The surface our binder covered was mostly helical: a stretch near the target's N-terminus, where hydrophobic and charged side chains lay side by side, together with some neighboring loop and strand residues. The target was a DUF4177 domain-containing protein from Actinomycetes, and the binder an antibody Fv.

Here is the target: MGFMNDAKANVAADAARKAREKGQRVLVYKFIEANQSSKSTAPMQGMAEQIEAVEAHGWRLDQMAAAEGKTFTGERVALVCIFRAV

And here is the starting design: VH: QVQLVQSGAEVKKPGASVKVSCKASGYTFYSLNMHWVRQAPGQGLEWIGYIVPGIDRAYYNQKFKNRVTMTRDTSTSTAYMELSRLRSEDTAVYYCAREDFSVDLYFLEFDIWGQGTTLTVSS VL: DIQMTQSPSSLSASVGDRVTITCKASQSLLDDGNDNLNWYQQKPGKAPKLLIYAASKLASGVPSRFSGSGSGTDFTLTISPVQAEDFATYYCQQLLKPPSTFGAGTKLELK

This is the structural model for those sequences.
């Protein structure tokens, strides 16, 4: 795992932890897909790790929708996720 | 403001261990990774490893894997690096450096550095 | 490991000069459209200071006489015009994948 994927997972975990500390029962989080060299069917690099990082801090993924996200370098797939407190 | 303040200079004999501390202030300590970098006299910078403070997990340069341990204490916002089985070539200044993550642009850099801790290893 | 080759190892310049320092990575640092290459300035007895991140972006508070360029494997730090406070050692760094590695440094000395 490169530095960037680890940093993204850490940020997601931090958001999850902070939301629990505030007593939130729902967390809505937007994940942005990393750029891939192919547009064909493939694992979304780093995405599972980020979702797992959130779930490790007292959350369960409930619903997900795909959306178009933007980064400095262009458009990417975004996953808008609703997590519920467990 | 944001600061990293390191423990003071150390003088050690070969075979000993040293533990350097890096106390963070001015930001949420567990939100950003902490790296350790050393610099031997007259030499360049050498990366040692980093710790993810939120989960107390560390990753080490393989050169140091069997001799280095990185830990942290979130209650005091302090990171630690311990180097064991010291040799004369471990004589260096040891820096902690905060990894900043630019959320909008997804860039990583070391934006804040500690003042450095001088380690001298000699007989 | 990604090797970082920095040149020259030293150079002399006068105030007002344009200087160029190069850094070459053994493999591409481009990931997701971004070059994972940083530049640092270090003065004797002091910690390094971030100058440039993402190959070309100025860190906060860094004067615009510093600029970074390049992509992939070849990168350049340019100082123009050199000022008295710029005499220091400069390091490039890849922060793409562990272990993070630095160039050997370029010492900029007053002529």
């Amino acid at each position: 795992m490169g530095f960037m994927n680890d940093a993204k997972a850490n940020v997601a975990a931090d958001a999850a932890r902070k939301a629990r500390e505030k007593g939130q029962r729902v967390l809505v989080y937007k994940f942005i897909e990393a750029n891939q060299s192919s547009k064909s069917t493939a694992p979304m690099q780093g995405m599972a790790e980020q979702i797992e990082a959130v779930e490790a801090h007292g959350w369960r993924l409930d619903q997900m929708a795909a959306a178009e996200g933007k980064t400095f370098t262009g458009e990417r797939v975004a996953l808008v996720c609703i997590f519920r407190a467990v | 403001q944001v600061q990293l303040v390191q423990s003071g200079a150390e003088v050690k004999k070969p075979g000993a261990s040293v533990k350097v501390s890096c106390k963070a202030s001015g930001y949420t300590f567990y939100s950003l990774n902490m790296h350790w970098v050393r610099q031997a006299p007259g030499q360049g910078l050498e990366w040692i490893g980093y710790i993810v403070p939120g989960i107390d997990r560390a990753y080490y340069n393989q050169k140091f894997k069997n001799r280095v341990t990185m830990t942290r204490d979130t209650s005091t916002s302090t990171a630690y690096m311990e180097l064991s089985r010291l040799r004369s070539e471990d004589t260096a200044v040891y820096y902690c450096a905060r990894e900043d993550f630019s959320v909008d642009l997804y860039f990583l850099e070391f934006d804040i550095w500690g003042q450095g801790t001088t380690l001298t290893v000699s007989s | 490991d990604i090797q970082m080759t920095q040149s020259p190892s030293s150079l002399s310049a006068s105030v007002g000069d344009r200087v160029t320092i190069t850094c070459k990575a053994s493999q591409s640092l481009l990931d997701d459209g971004n070059d994972n290459l940083n530049w640092y300035q270090q003065k004797p007895g002091k910690a390094p200071k971030l100058l440039i991140y993402a190959a070309s972006k100025l860190a906060s508070g860094v004067p615009s006489r510093f600029s970074g360029s390049g992509s992939g494997t070849d990168f350049t730090l340019t100082i123009s015009p050199v000022q008295a406070e710029d005499f220091a050692t400069y390091y490039c760094q890849q922060l793409l994948k562990p272990p993070s590695t630095f160039g050997a440094g370029t010492k900029l000395e007053l002529k």

I'll mark binder residues HC or LC, for heavy or light chain, numbered sequentially along each; unmarked residues belong to the target. Every structure, gain, loss and tie was a computational estimate, not a measurement. Each variant was built on the best design so far, the incumbent, and compared with it.

## Variant 1: HC 108 and LC 98

Introducing HC L108V + LC P98Y was predicted to lower binding sharply. HC Leu108, in CDR-H3, had packed against target Phe3 and Met4, and LC Pro98, in CDR-L3, against Phe3. No reliable pose emerged. Shortening one neighbor of Phe3 while enlarging another may have spoiled the fit, but I can't divide the blame.

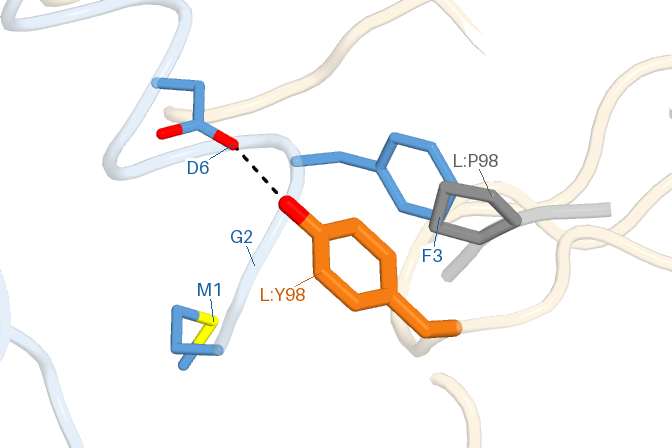
LC P98Y near target Phe3 and Asp6, with the old side chain gray, the new one orange and target residues blue. These views use one predicted model apiece and draw its polar contacts as dashes; only those that persist from model to model count as bonds in the text.

## Variant 2: HC 31 and 54

Our model suggested that HC S31Y + HC G54A hindered recognition of the target. HC Ser31, in CDR-H1, had grazed Asn10 and Asp14, while HC Gly54, in CDR-H2, had just reached Arg17. Both swaps added bulk beside the helix, but the variant's placement was too uncertain to show what that did.

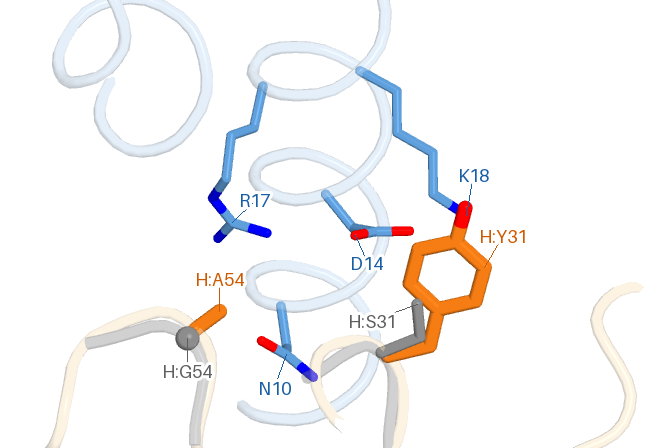
HC S31Y + HC G54A, laid onto the earlier design's pose, near target Asn10, Asp14 and Arg17.

## Variant 3: LC 95

The binder with LC L95Y was expected to bind less avidly than the incumbent. LC Leu95, in CDR-L3, had rested against Phe3. Without a trustworthy pose, I can only infer that a larger, stiffer ring with a polar tip suited this spot less well.

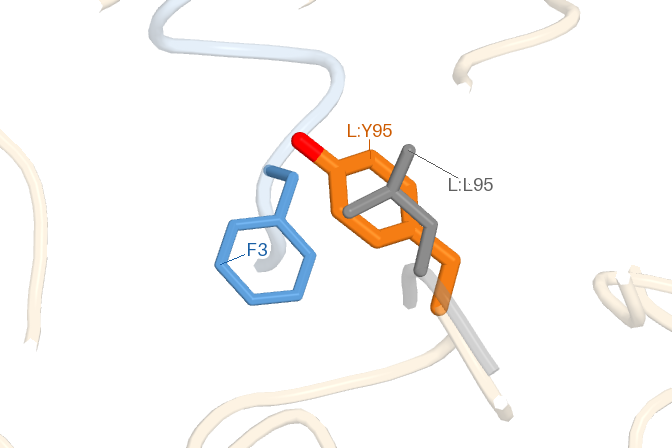
LC L95Y beside target Phe3.

## Variant 4: HC 108

The model said HC L108W greatly weakened the interface. Leucine had touched both Phe3 and Met4; the tryptophan variant could not be placed with confidence. Since both side chains are hydrophobic, size or shape was the likelier problem.

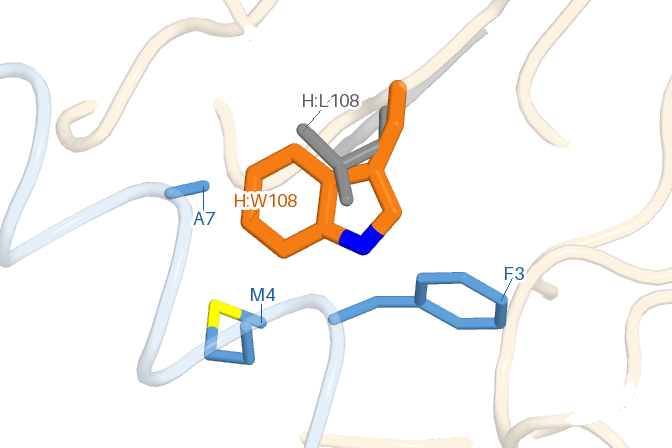
HC L108W with target Phe3, Met4 and Ala7.

## Variant 5: LC 100

With LC S100Q, computed binding came out far weaker than for the incumbent. LC Ser100, in CDR-L3, was another neighbor of Phe3. Again no dependable structure resulted, though glutamine plausibly needed more room than the space beside that ring allowed.

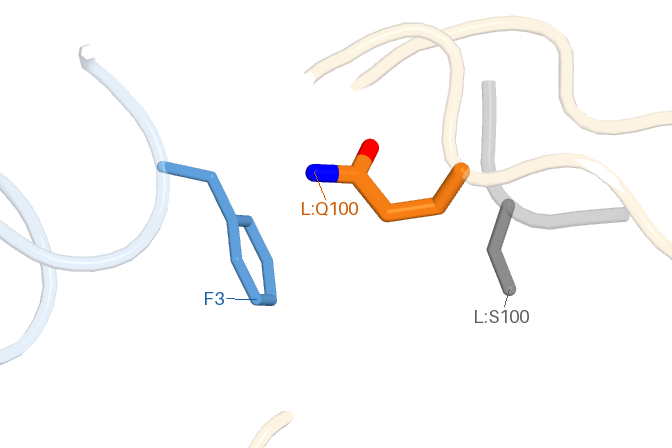
LC S100Q next to target Phe3.

## Variant 6: LC 33 and 96

When LC G33L + LC L96F was modeled, the complex was about as stable as before. In CDR-L1, LC Gly33 had skimmed Thr73, whereas leucine packed against Phe72, and nearby LC Asp32 gained a hydrogen bond to Asn35. In CDR-L3, LC Leu96's backbone-to-backbone hydrogen bond with Phe3 gave way to a faint contact. Gains and losses perhaps canceled, and the starting design stayed.

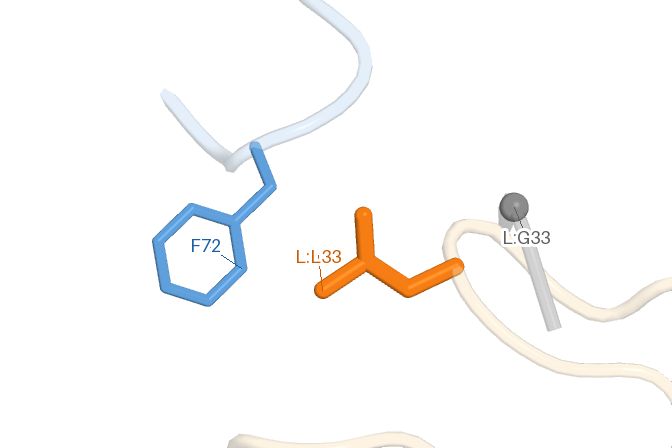
LC G33L near target Phe72, with the old binder laid onto the new pose.

## Variant 7: LC 31

Introducing LC D31Y raised predicted binding. The aspartate, in CDR-L1, had lacked a steady partner on the target. Tyrosine lay against Met4 and Ala34, its ring presumably offering the nonpolar surface that a short carboxylate could not. Next door, LC Asp32 added packing with Ala34 and a backbone hydrogen bond to Arg76. This variant became the incumbent.

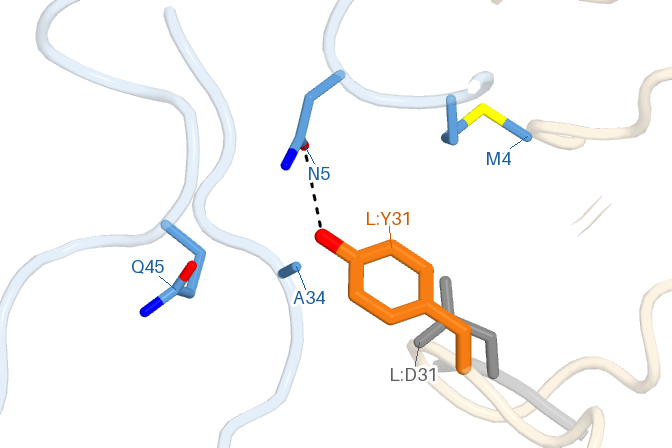
LC D31Y among target Met4, Asn5, Ala34 and Gln45.

## Variant 8: HC 30 and LC 98

Our model suggested that HC Y30T + LC P98R hardly affected recognition. HC Tyr30, in CDR-H1, had leaned on Arg17; threonine only brushed it and Asn10. LC Arg98 kept proline's contact with Phe3 and added a salt bridge to Asp6, possibly offsetting the lost packing. Neither swap was kept.

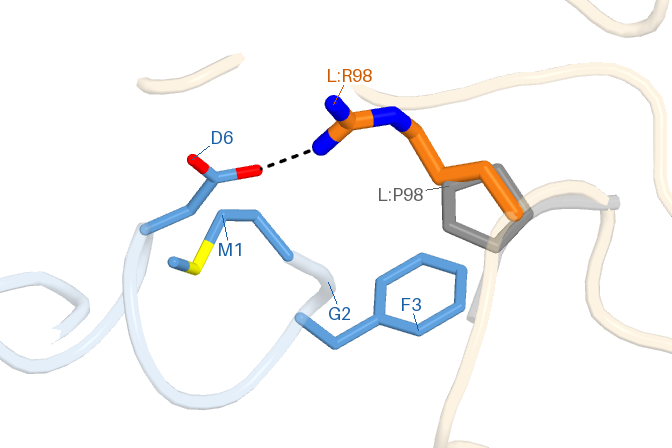
LC P98R near target Phe3 and Asp6.

## Variant 9: HC 30 and LC 57

The binder with HC Y30Q + LC K57V was expected to bind about as avidly as the incumbent. HC Gln30 also traded packing against Arg17 for glancing contacts. In CDR-L2, valine lost lysine's faint touch on Phe72, while elsewhere HC Leu108 picked up Ala7. The lost contacts seemed dispensable or compensated, and the incumbent stood.

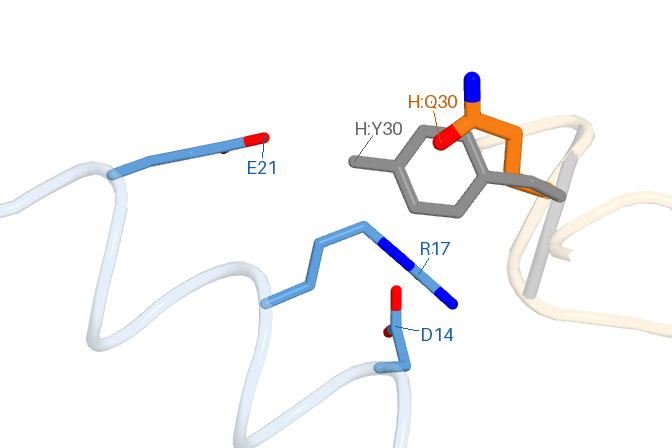
HC Y30Q with target Asp14, Arg17 and Glu21.

## Variant 10: HC 50 and 107

The model said HC Y50R + HC F107Y left interface strength roughly intact. HC Tyr50, in CDR-H2, had packed against Phe3 and Asp6 and hydrogen-bonded to the latter. Arginine retained Phe3 and formed a salt bridge with Asp6, apparently doing a similar job. At HC 107, in CDR-H3, either ring merely grazed Met4. Neither swap went forward.

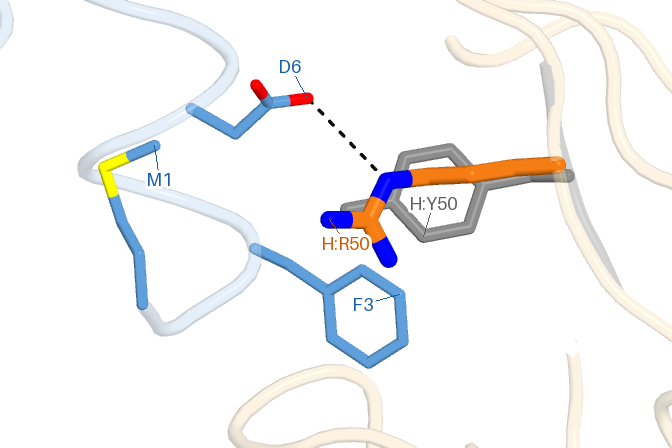
HC Y50R beside target Met1, Phe3 and Asp6.

## Variant 11: HC 107

With HC F107T, predicted binding came out stronger than for the incumbent. Threonine, like phenylalanine, scarcely reached Met4. Elsewhere, LC Tyr31 gained a hydrogen bond to Lys8, but HC Ser31 and HC Val52 lost contacts with Asn10, as did HC Val103 with Val11. These shifts don't clearly explain the gain; perhaps a smaller side chain let the loop settle differently. The swap was carried forward.

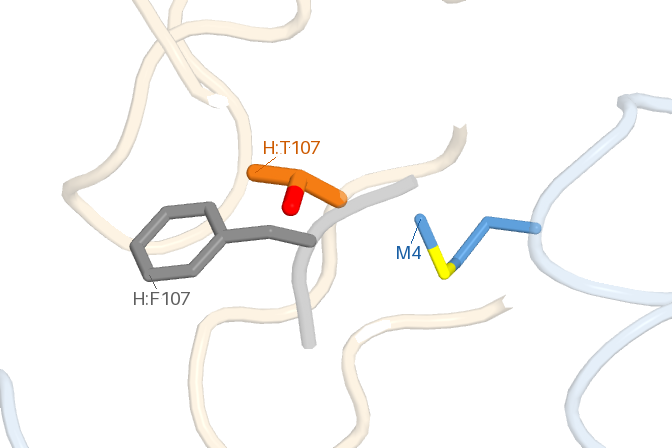
HC F107T near target Met4.

## Variant 12: LC 97

When LC K97T was modeled, the complex was essentially unaffected. This CDR-L3 lysine had only skirted Phe3, and threonine made similarly slight contact with Phe3 and Met1. The charge seemed to matter little, and the incumbent remained.

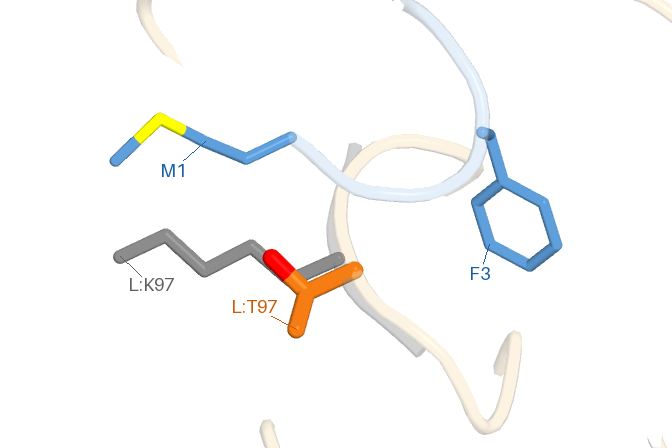
LC K97T with target Met1 and Phe3.

## Variant 13: HC 32 and 54

Introducing HC L32H + HC G54R was predicted to raise binding. HC 32, in CDR-H1, touched Asn10 lightly before and after. Where HC Gly54 had just reached Arg17, arginine lay along Ala9 and Ala13 and hydrogen-bonded to Asn10. Its long stem could cover small nonpolar residues while its tip met a polar one. That made arginine the likelier contributor, although neither swap was tested alone. Both entered the incumbent.

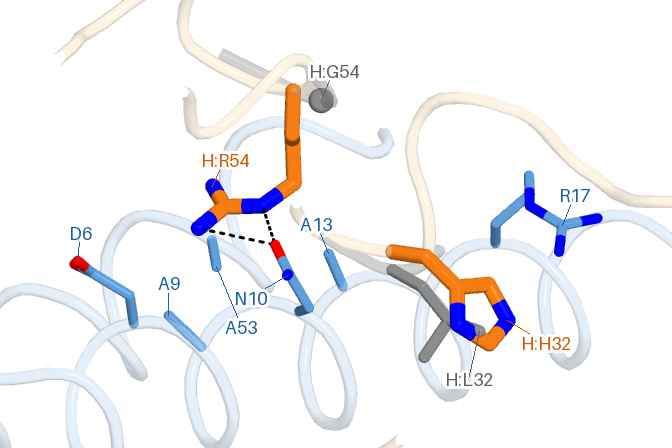
HC L32H + HC G54R near target Ala9, Asn10, Ala13 and Arg17.

## Variant 14: HC 32 and 33

Our model suggested that HC H32L + HC N33R severely hindered recognition. Restoring leucine left the slight Asn10 contact unchanged. HC Asn33, in CDR-H1, had hydrogen-bonded to Asn10; arginine instead bonded to Phe3's backbone and pressed against Asp6 and Ala7. Among other shifts, HC Val52 lost Asp6, and HC Arg54 exchanged Ala9 for His57. The long newcomer may have unsettled its neighbors, but the reversion could also have contributed. The pair was dropped.

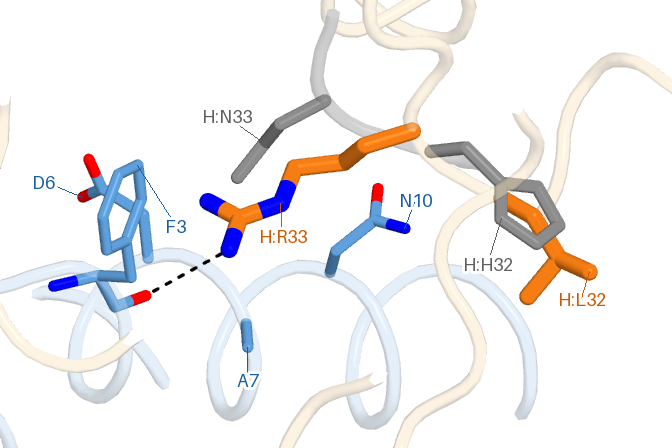
HC H32L + HC N33R with target Phe3, Asp6, Ala7 and Asn10.

## Variant 15: LC 32

The binder with LC D32S was expected to bind about as avidly as the incumbent. This CDR-L1 aspartate had made a hydrogen bond to Thr73 and a salt bridge to Arg76. Serine held Arg76 through hydrogen bonding, partly involving backbone, so a negative charge appeared optional. Aspartate stayed.

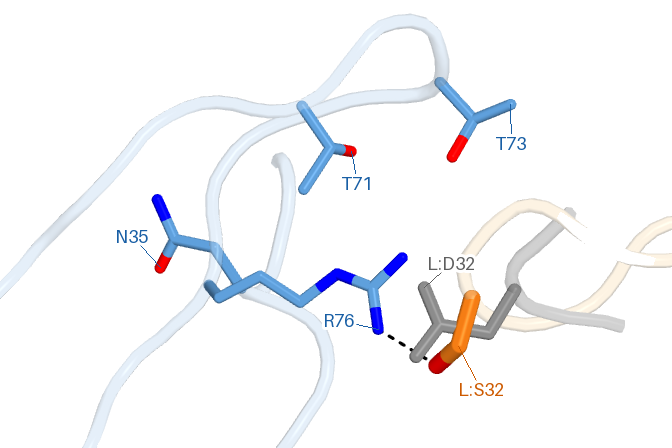
LC D32S near target Asn35, Thr73 and Arg76.

## Variant 16: HC 54

The model said HC R54Y weakened the interface. Tyrosine kept Ala13 and reached Ala53 and His57, but gave up Ala9 and the hydrogen bond to Asn10. The new packing apparently did not repay those losses, and arginine was retained.

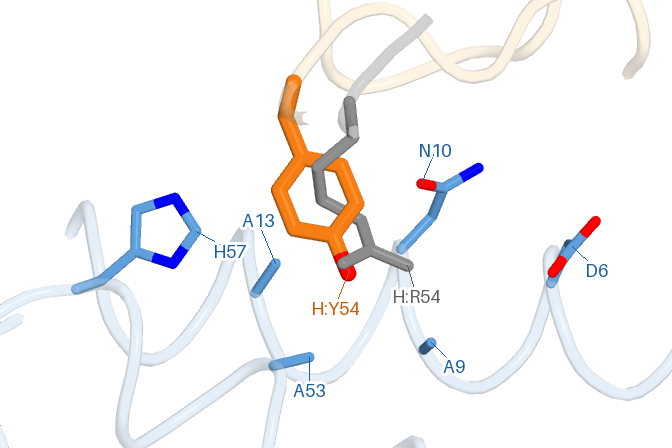
HC R54Y among target Ala9, Asn10, Ala13, Ala53 and His57.

## The design and its target

The best design carried HC L32H + HC G54R + HC F107T + LC D31Y, and its predicted binding was far better than the start's.

Here is its sequence: VH: QVQLVQSGAEVKKPGASVKVSCKASGYTFYSHNMHWVRQAPGQGLEWIGYIVPRIDRAYYNQKFKNRVTMTRDTSTSTAYMELSRLRSEDTAVYYCAREDFSVDLYTLEFDIWGQGTTLTVSS VL: DIQMTQSPSSLSASVGDRVTITCKASQSLLYDGNDNLNWYQQKPGKAPKLLIYAASKLASGVPSRFSGSGSGTDFTLTISPVQAEDFATYYCQQLLKPPSTFGAGTKLELK

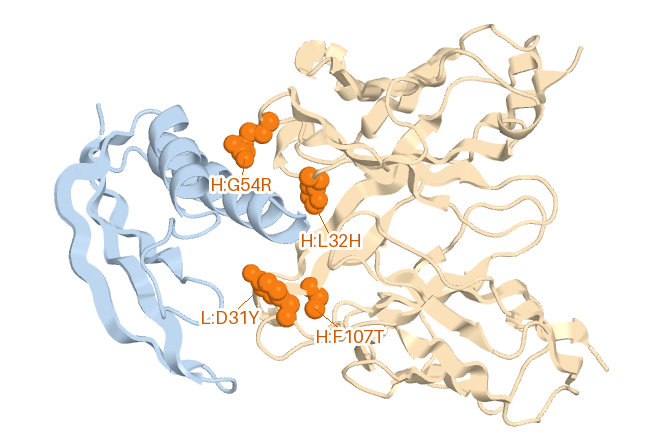
The whole final complex, target pale blue and binder pale orange, with side chains that differ from the start as orange spheres.

So what did this target want? The predictions favored a close fit around Phe3, supplied by HC His35, HC Trp47, HC Tyr50, HC Leu108, LC Leu95, LC Pro98 and LC Ser100. Arginine was tolerated at HC 50 or LC 98, each within a paired swap, where it could also reach Asp6.

Around Met4 they favored aromatic cover from HC Phe101, HC Tyr106 and LC Tyr31, with the smaller threonine preferred at HC 107. Farther along the helix they favored polar partners: HC Asn33 and HC Arg54 for Asn10, and HC Ser31 for Asp14. At the edges, HC 30 seemed permissive, and either aspartate or serine at LC 32 served Arg76.

What the predictions discouraged was tyrosine in place of HC Arg54, probably arginine at HC 33, and above all extra bulk at HC 108, LC 95 or LC 100, where two leucines and a small serine already fitted around Phe3.